Engineer: The target is the T6SS Transcription factor RovC-like DNA binding domain-containing protein from Alphaproteobacteria.

Target sequence: MAKPQFLDEPPQDQQLTSYDREHMALYLRLLDAHRDGADWREAVQILFKLDPAVDPERCRKVHDAHLARAQWMTEHGYRELLGRDRPG

Starting antibody Fv, with VH and VL each numbered sequentially: VH: QVQLVQSGAEVKKPGSSVKVSCKASGGIFKYYAFHWVRQAPGQGLEWMGGIIVRSGTTDYNQRFKGRVTITADESTSTAYMELSSLRSEDTAVYYCARSENDKLEASDNLYWGQGTLVTVSS VL: DIVMTQTPLSLSVTPGQPASISCRSSQSLLRHGFTNILHWYLQKPGQSPQLLIYFASLRASGVPDRFSGSGSGTDFTLKISRVEAEDVGVYYCMQLLQVPLTFGQGTKLEIK

The two are predicted to dock like this:
């Protein structure tokens, strides 16, 4: 069965979820784009393959929810919550 | 599916140049970065440089300073690497590789072409 | 430049036995405080490199669970719990934290 590429919002949890592990690259790319001051419309098109001209409200929500989860990871530290070398 | 198809093997004389092509499919070409990595016979992998297609931004390994030129052509979805002033030490397999992101670093993978053997001999 | 050092450079392993390959970087590969930008590739004889492990510990699609990666910062390990004949080739660690992108020297794995 094909896996969905992404949910509109990452599952919220105080611990690292399986969704988070599967989307680690996406979170890194969002954080890099944010640090570089990228336009959210461009980021959502490149990272999620969505067209912000078609459904801008959904595109913004998808972008902002994932960026917020990625920022949570930098502040709470996946390694600090679960130990440094805990894959999985 | 990501696929990178490189141009065929070449035999070159010292002092000449070679230009290797890398035609990409799968995804939207301008949203990625392309890298060139070489492998001399029996040796390891060595990064030569790369290009961010959308901006045209390039970066080169200083070891090759002035001899490597990397370009990309959006109309044909093809990246190129040109190595000038060839020496016998440049005999190697040359790989192109595509990122998953639009940066020269921090990609979760590189997708590799099949490699192009360049032999430099008199 | 980030120097990547692999040990050992050669392994000869009896089928079914474990193997372990070490990779050390000259500086931390941690990005944003939570992800190590280090990948492991296998180059089988006559082939292009193929991804095994990305971000130090995540298995690429289709990679058997006998392969695992661990480590953080500057010290990283690839383990094969039970070596099989198809595992022969040269293993490379690669850092993608910053340009120039750099590789370890490679570890050639052979079957005894």
């Amino acid at each position: 069965m094909a896996k969905p590429q992404f949910l509109d919002e990452p599952p919220q949890d105080q611990q690292l979820t399986s969704y988070d592990r599967e989307h680690m690259a996406l979170y890194l790319r969002l954080l890099d784009a944010h640090r570089d001051g990228a336009d959210w419309r461009e980021a959502v098109q490149i990272l999620f393959k969505l067209d912000p001209a078609v459904d801008p409200e959904r595109c913004r929500k998808v972008h902002d929810a994932h960026l917020a989860r990625a920022q949570w990871m930098t502040e709470h530290g996946y390694r600090e919550l679960l130990g440094r070398d805990r894959p999985g | 599916q990501v696929q990178l198809v490189q141009s065929g093997a070449e035999v070159k004389k010292p002092g000449s140049s070679v230009k290797v092509s890398c035609k990409a499919s799968g995804g939207i070409f301008k949203y990625y970065a392309f890298h060139w990595v070489r492998q001399a016979p029996g040796q390891g992998l060595e990064w030569m440089g790369g290009i961010i297609v959308r901006s045209g931004t390039t970066d080169y390994n200083q070891r090759f300073k002035g001899r490597v030129t990397i370009t990309a052509d959006e109309s044909t979805s093809t990246a190129y690497m040109e190595l000038s002033s060839l020496r016998s030490e440049d005999t190697a397999v040359y790989y192109c590789a595509r990122s998953e992101n639009d940066k020269l670093e921090a990609s979760d993978n590189l997708y590799w072409g099949q490699g192009t053997l360049v032999t430099v001999s008199s | 430049d980030i120097v990547m050092t692999q040990t050992p450079l050669s392994l000869s392993v009896t089928p079914g036995q474990p193997a372990s390959i070490s990779c050390r970087s000259s500086q931390s590969l941690l990005r944003h405080g939570f992800t190590n930008i280090l990948h492991w590739y296998l180059q089988k004889p006559g082939q292009s490199p193929q991804l095994l492990i990305y971000f130090a510990s995540l298995r690429a699609s289709g990679v058997p669970d006998r392969f695992s990666g661990s480590g953080s910062g500057t010290d990283f390990t690839l383990k094969i719990s039970r070596v099989e004949a198809e595992d022969v080739g040269v293993y490379y660690c690669m850092q993608l934290l910053q340009v120039p992108l750099t590789f370890g020297q490679g570890t050639k794995l052979e079957i005894k």

Analyst: All structures and binding effects here are predicted by computation, not measured.

Engineer: What does VL F34->E do?

Analyst: It brings a large predicted loss. The phenylalanine nestles among the target's helical residues M24, L28, L31, M73, T74 and Y78, whereas the glutamate variant cannot be placed reliably. This largely nonpolar patch probably resists burying a charge. The start remains the running best.

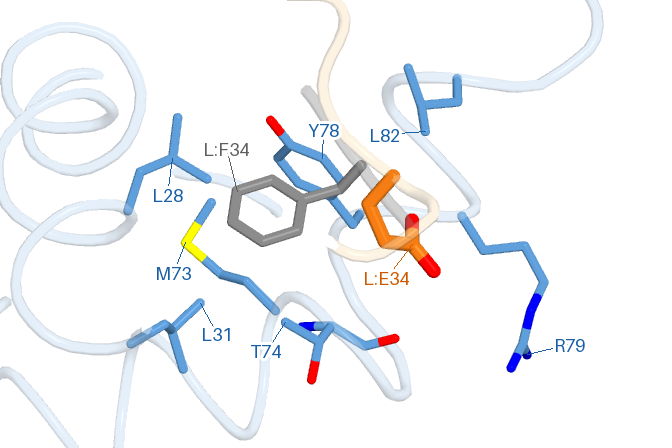
VL F34->E, with the old side chain gray, the new one orange, and target residues including L28, L31 and Y78 blue. The close-ups each come from a single predicted structure, whose polar contacts are dashed; the description keeps to bonds found in a majority of the models.

Engineer: How does VL S57->G fare?

Analyst: Predicted affinity is essentially unchanged, so serine stays. Neither residue makes a lasting contact with the target at this stage, which may be why the side chain is not missed.

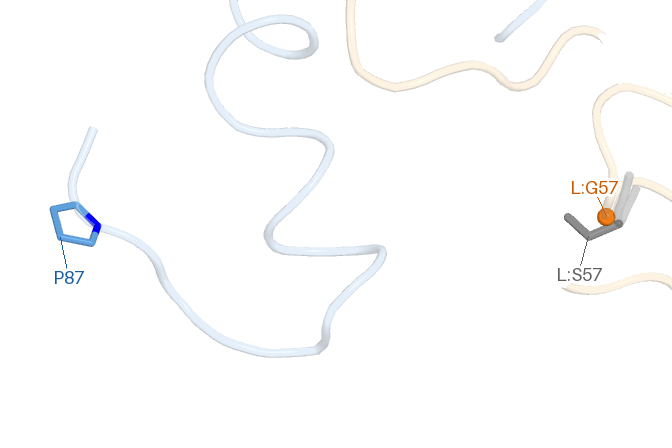
VL S57->G with target P87.

Engineer: And VL G33->D?

Analyst: Predicted affinity decreases sharply, and glycine is kept. It has no consistent target contact, and the aspartate variant has no dependable pose, so the contacts leave this loss unexplained.

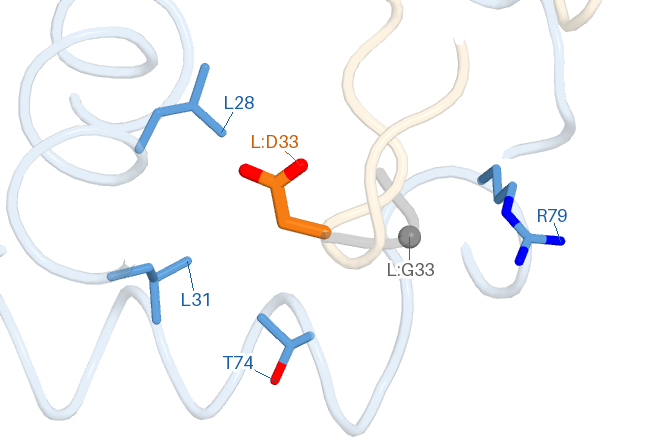
VL G33->D laid onto the earlier design's pose, with target L28, L31, T74 and R79.

Engineer: What about VL G33->R?

Analyst: This step comes out about level in predicted affinity and is not carried forward. Arginine grazes target T74, E75 and Y78, while VH Y31 loses contact with target I46. Since a long side chain is tolerated, aspartate's trouble may lie in its charge or shape.

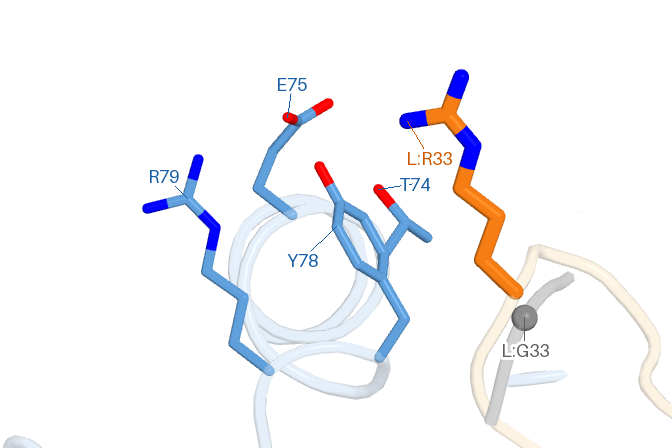
VL G33->R with target T74, E75, Y78 and R79.

Engineer: What happens with VH Y31->Q?

Analyst: Predicted affinity holds steady, and tyrosine stays. Its ring rests against target I46, whereas glutamine finds no regular partner. The salt bridge from VH R54 to target E42 also disappears, suggesting that neither contact is essential.

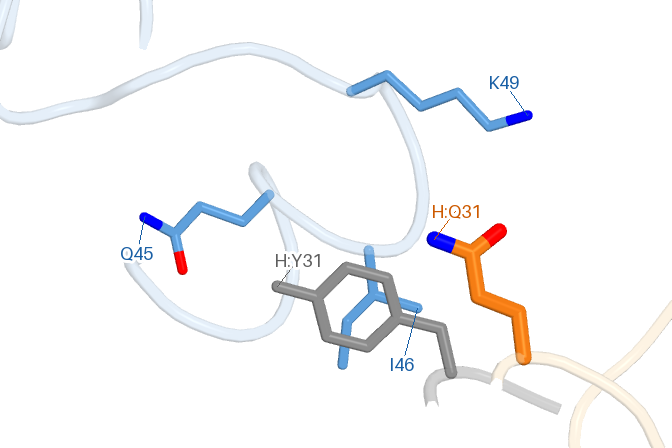
VH Y31->Q with target Q45, I46 and K49.

Engineer: How does VH K103->S compare?

Analyst: It gives a predicted gain and becomes the running best. Lysine forms a salt bridge with target D36, while serine only brushes target R29, but the binder shifts its pose. VH D102 now pairs with target R29, VL L30 meets target L82, and VH Y31 moves from target I46 to K49. VH R54 gives up target E42, and VL F55 leaves target A25. Removing a positive charge near target R29 may favor this arrangement.

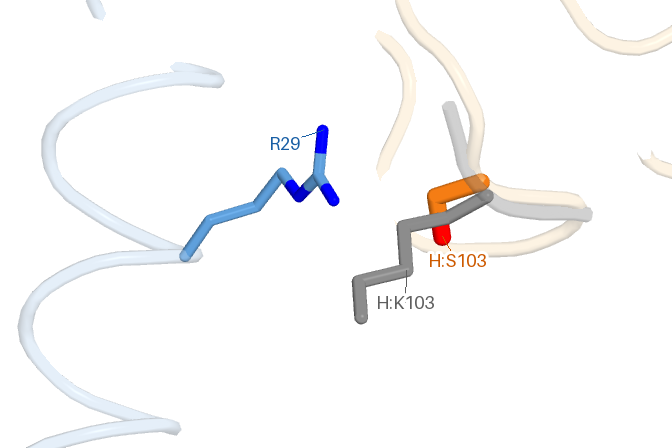
VH K103->S with target R29, the old binder laid onto the new pose.

Engineer: From there, what does VL L58->D do?

Analyst: The predicted loss is large, so leucine stays. It lies against target R21 and L81, while aspartate hardly reaches R21. VL Y54 and S57 also lose their hydrogen bonds to the target backbone, and new VH contacts with target I46 do not compensate. Leucine's nonpolar bulk probably keeps this edge seated.

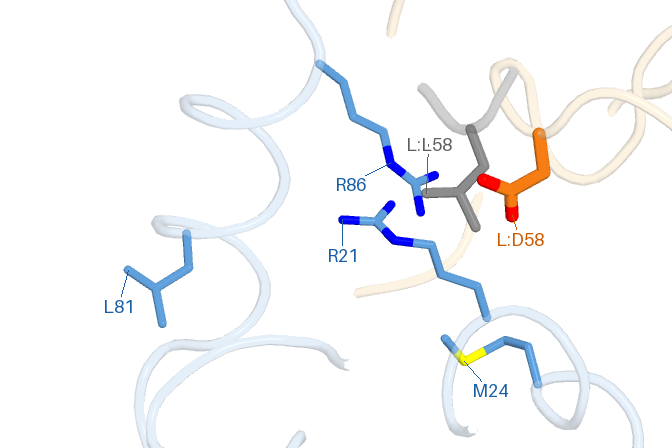
VL L58->D with target R21, M24, L81 and R86.

Engineer: And VH D102->L?

Analyst: Predicted affinity decreases, and the running best stands. Aspartate forms salt bridges with target R29 and K49, which leucine trades for nonpolar contact with target I46. VL R31 and H32 also lose touch with target L28. A negative charge seems better suited to those basic target side chains.

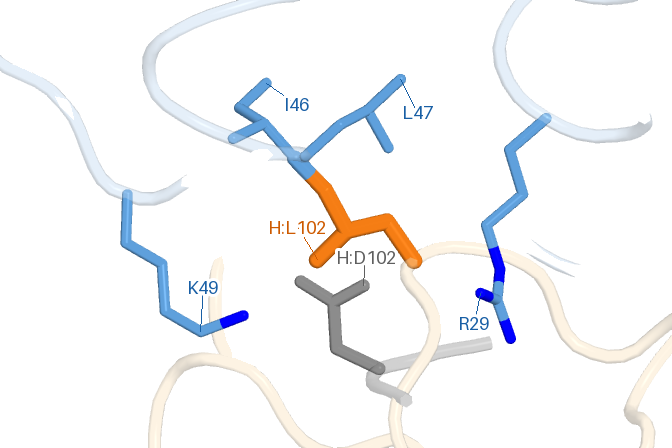
VH D102->L with target R29, I46 and K49.

Engineer: What comes of VH Y31->D?

Analyst: Predicted affinity increases, and this replacement joins VH S103 in the running best. Tyrosine leans on target K49, while aspartate only skims it, though attraction between opposite charges may help. Elsewhere, VH D108 gains a hydrogen bond to the backbone of target A25, and VL I37 reaches target L28, so the benefit could be partly indirect.

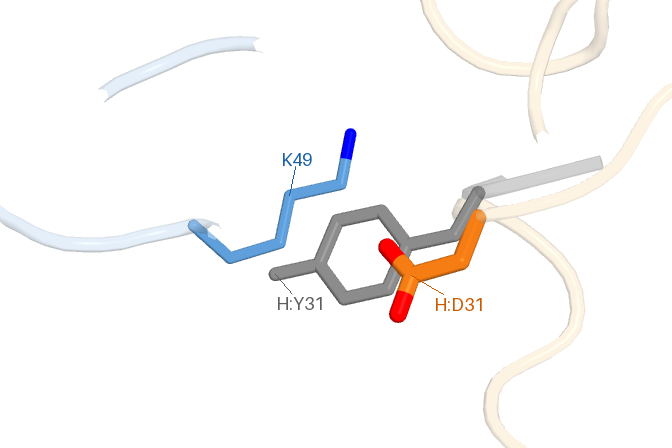
VH Y31->D with target K49.

Engineer: How about VL Y54->L, in the framework?

Analyst: That is a predicted loss, so tyrosine is retained. It hydrogen-bonds to the backbone of target R21, whereas leucine has no hydroxyl and keeps no hold on the target. The missing bond is the likely cause, although VL I37 also slips off target L28.

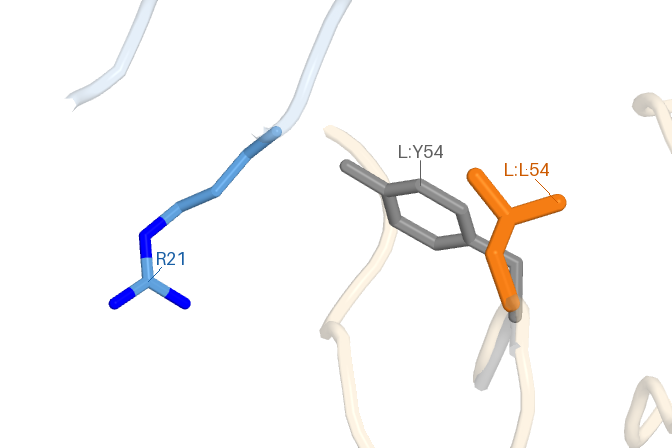
VL Y54->L with target R21.

Engineer: What does VL I37->Y change?

Analyst: Predicted affinity scarcely moves, and isoleucine stays. Both residues touch target L28. With tyrosine, VH S103 settles against target R29, but VL R31 loses target L28, and VL F34 and T35 lose target M24. The larger ring appears to redistribute contacts without net benefit.

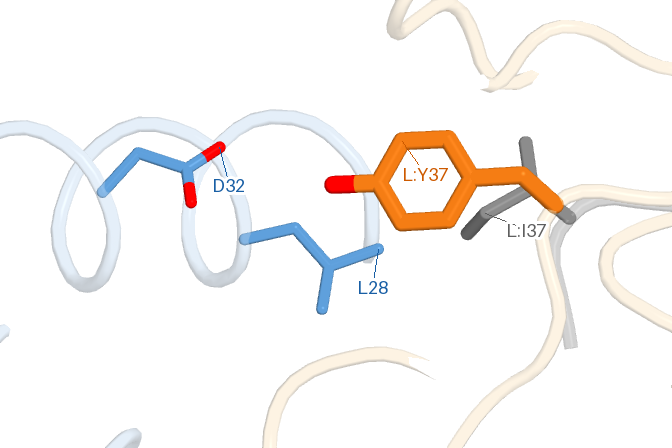
VL I37->Y with target L28 and D32.

Engineer: And VH D31->L?

Analyst: A large predicted loss follows, so aspartate remains. Leucine makes fuller contact with target K49, yet that lysine's salt bridge to VH D102 disappears. So do the bond from VH D108 to target A25 and the contact of VL I37 with target L28. Taken with tyrosine's showing in this pose, that suggests charge matters more here than contact area.

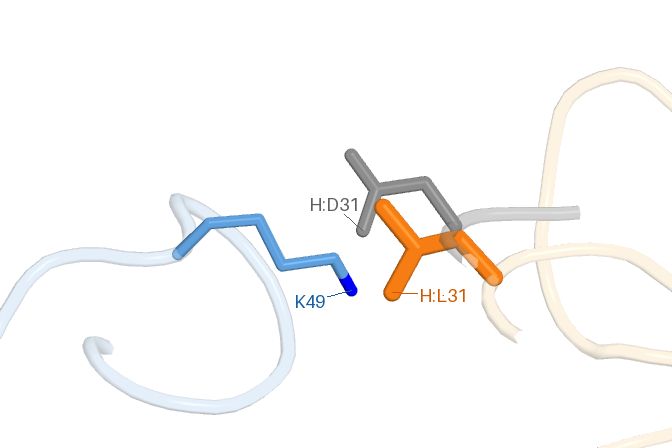
VH D31->L with target K49.

Engineer: Where does VH N101->D land?

Analyst: Predicted affinity is about the same, and the replacement is left out. Asparagine's contact with target R29 becomes a salt bridge. VH D102 already pairs with that arginine, so another acid may add too little to repay the cost of shedding water.

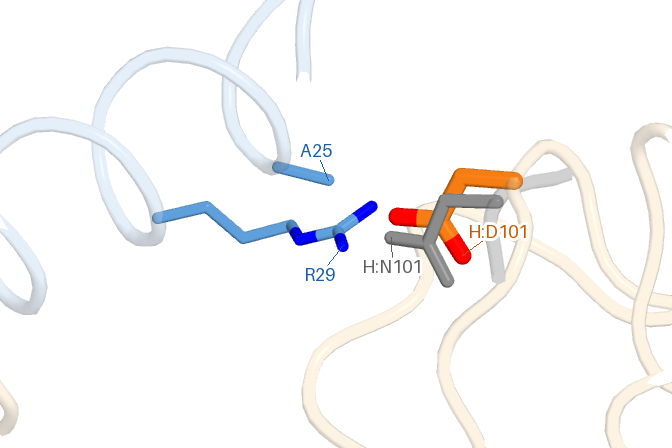
VH N101->D with target A25 and R29.

Engineer: What is the effect of VL T35->A?

Analyst: This step yields a predicted gain and becomes the running best. Threonine touches target M24 and L28, alanine touches only L28, and VL I37 loses its contact with that leucine. These contacts do not explain the gain, though a smaller side chain without a hydroxyl might sit more comfortably on this nonpolar surface.

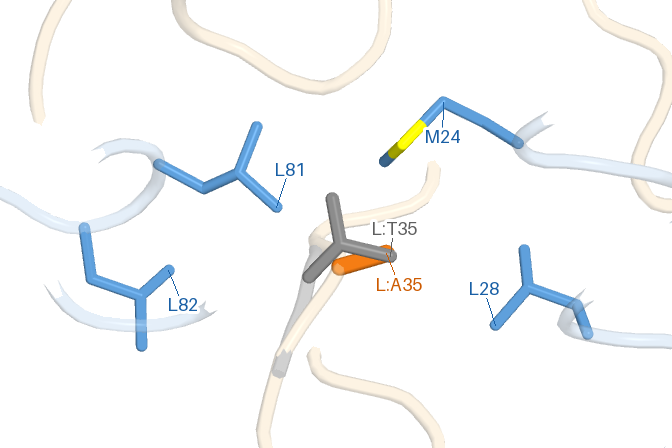
VL T35->A with target M24, L28, L81 and L82.

Engineer: How does VL S57->L turn out?

Analyst: Predicted affinity decreases, so serine is kept. In the running best it hydrogen-bonds to the backbone of target L81, while leucine merely rests against that residue. Lost bonding or added bulk could be responsible. The neutral glycine replacement comes from a design lacking this bond, so it cannot separate the two.

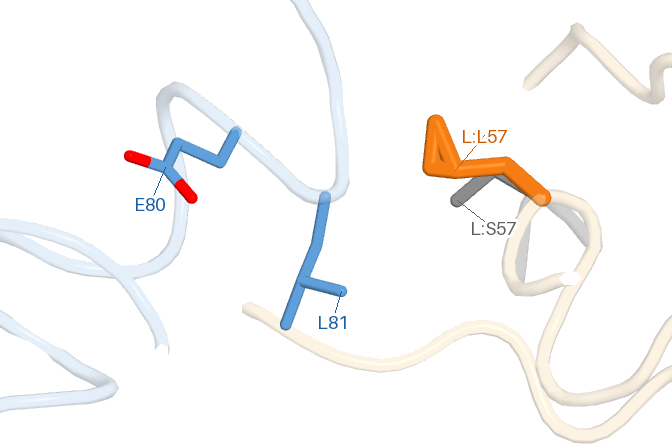
VL S57->L with target E80 and L81.

Engineer: Which design ranks highest overall?

Analyst: The one carrying VH Y31->D + VH K103->S + VL T35->A. It shows a large predicted gain over the start, and its interface is modelled with confidence.

Its sequence: VH: QVQLVQSGAEVKKPGSSVKVSCKASGGIFKDYAFHWVRQAPGQGLEWMGGIIVRSGTTDYNQRFKGRVTITADESTSTAYMELSSLRSEDTAVYYCARSENDSLEASDNLYWGQGTLVTVSS VL: DIVMTQTPLSLSVTPGQPASISCRSSQSLLRHGFANILHWYLQKPGQSPQLLIYFASLRASGVPDRFSGSGSGTDFTLKISRVEAEDVGVYYCMQLLQVPLTFGQGTKLEIK

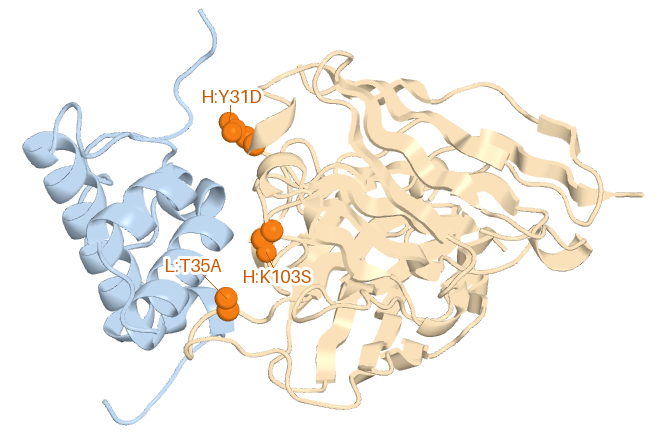
The whole final complex, with the target pale blue, the binder pale orange, and side chains that differ from the start as orange spheres.

Engineer: What does this target want from a binder?

Analyst: The predictions favor nonpolar side chains against its helices. Aromatic VL F34 covers the patch around target M24, L28, L31 and Y78, with VL F55 alongside and a small alanine at VL 35. VL L58 spans target R21, M24 and L81. Around them, the favored design uses VL Y54 and S57 to hydrogen-bond to the target backbone. VL R31 and H32 engage target D32, though no step tests them.

On VH, the predictions favor aspartate at 31, by target K49, and at 102, bridging target R29 and K49, with serine preferred to lysine at 103. They argue against acids at VL 33, 34 and 58, and against leucine in place of the polar residues at VH 31, VH 102, VL 54 and VL 57. An extra salt bridge at VH 101 or a larger ring at VL 37 brings no predicted gain.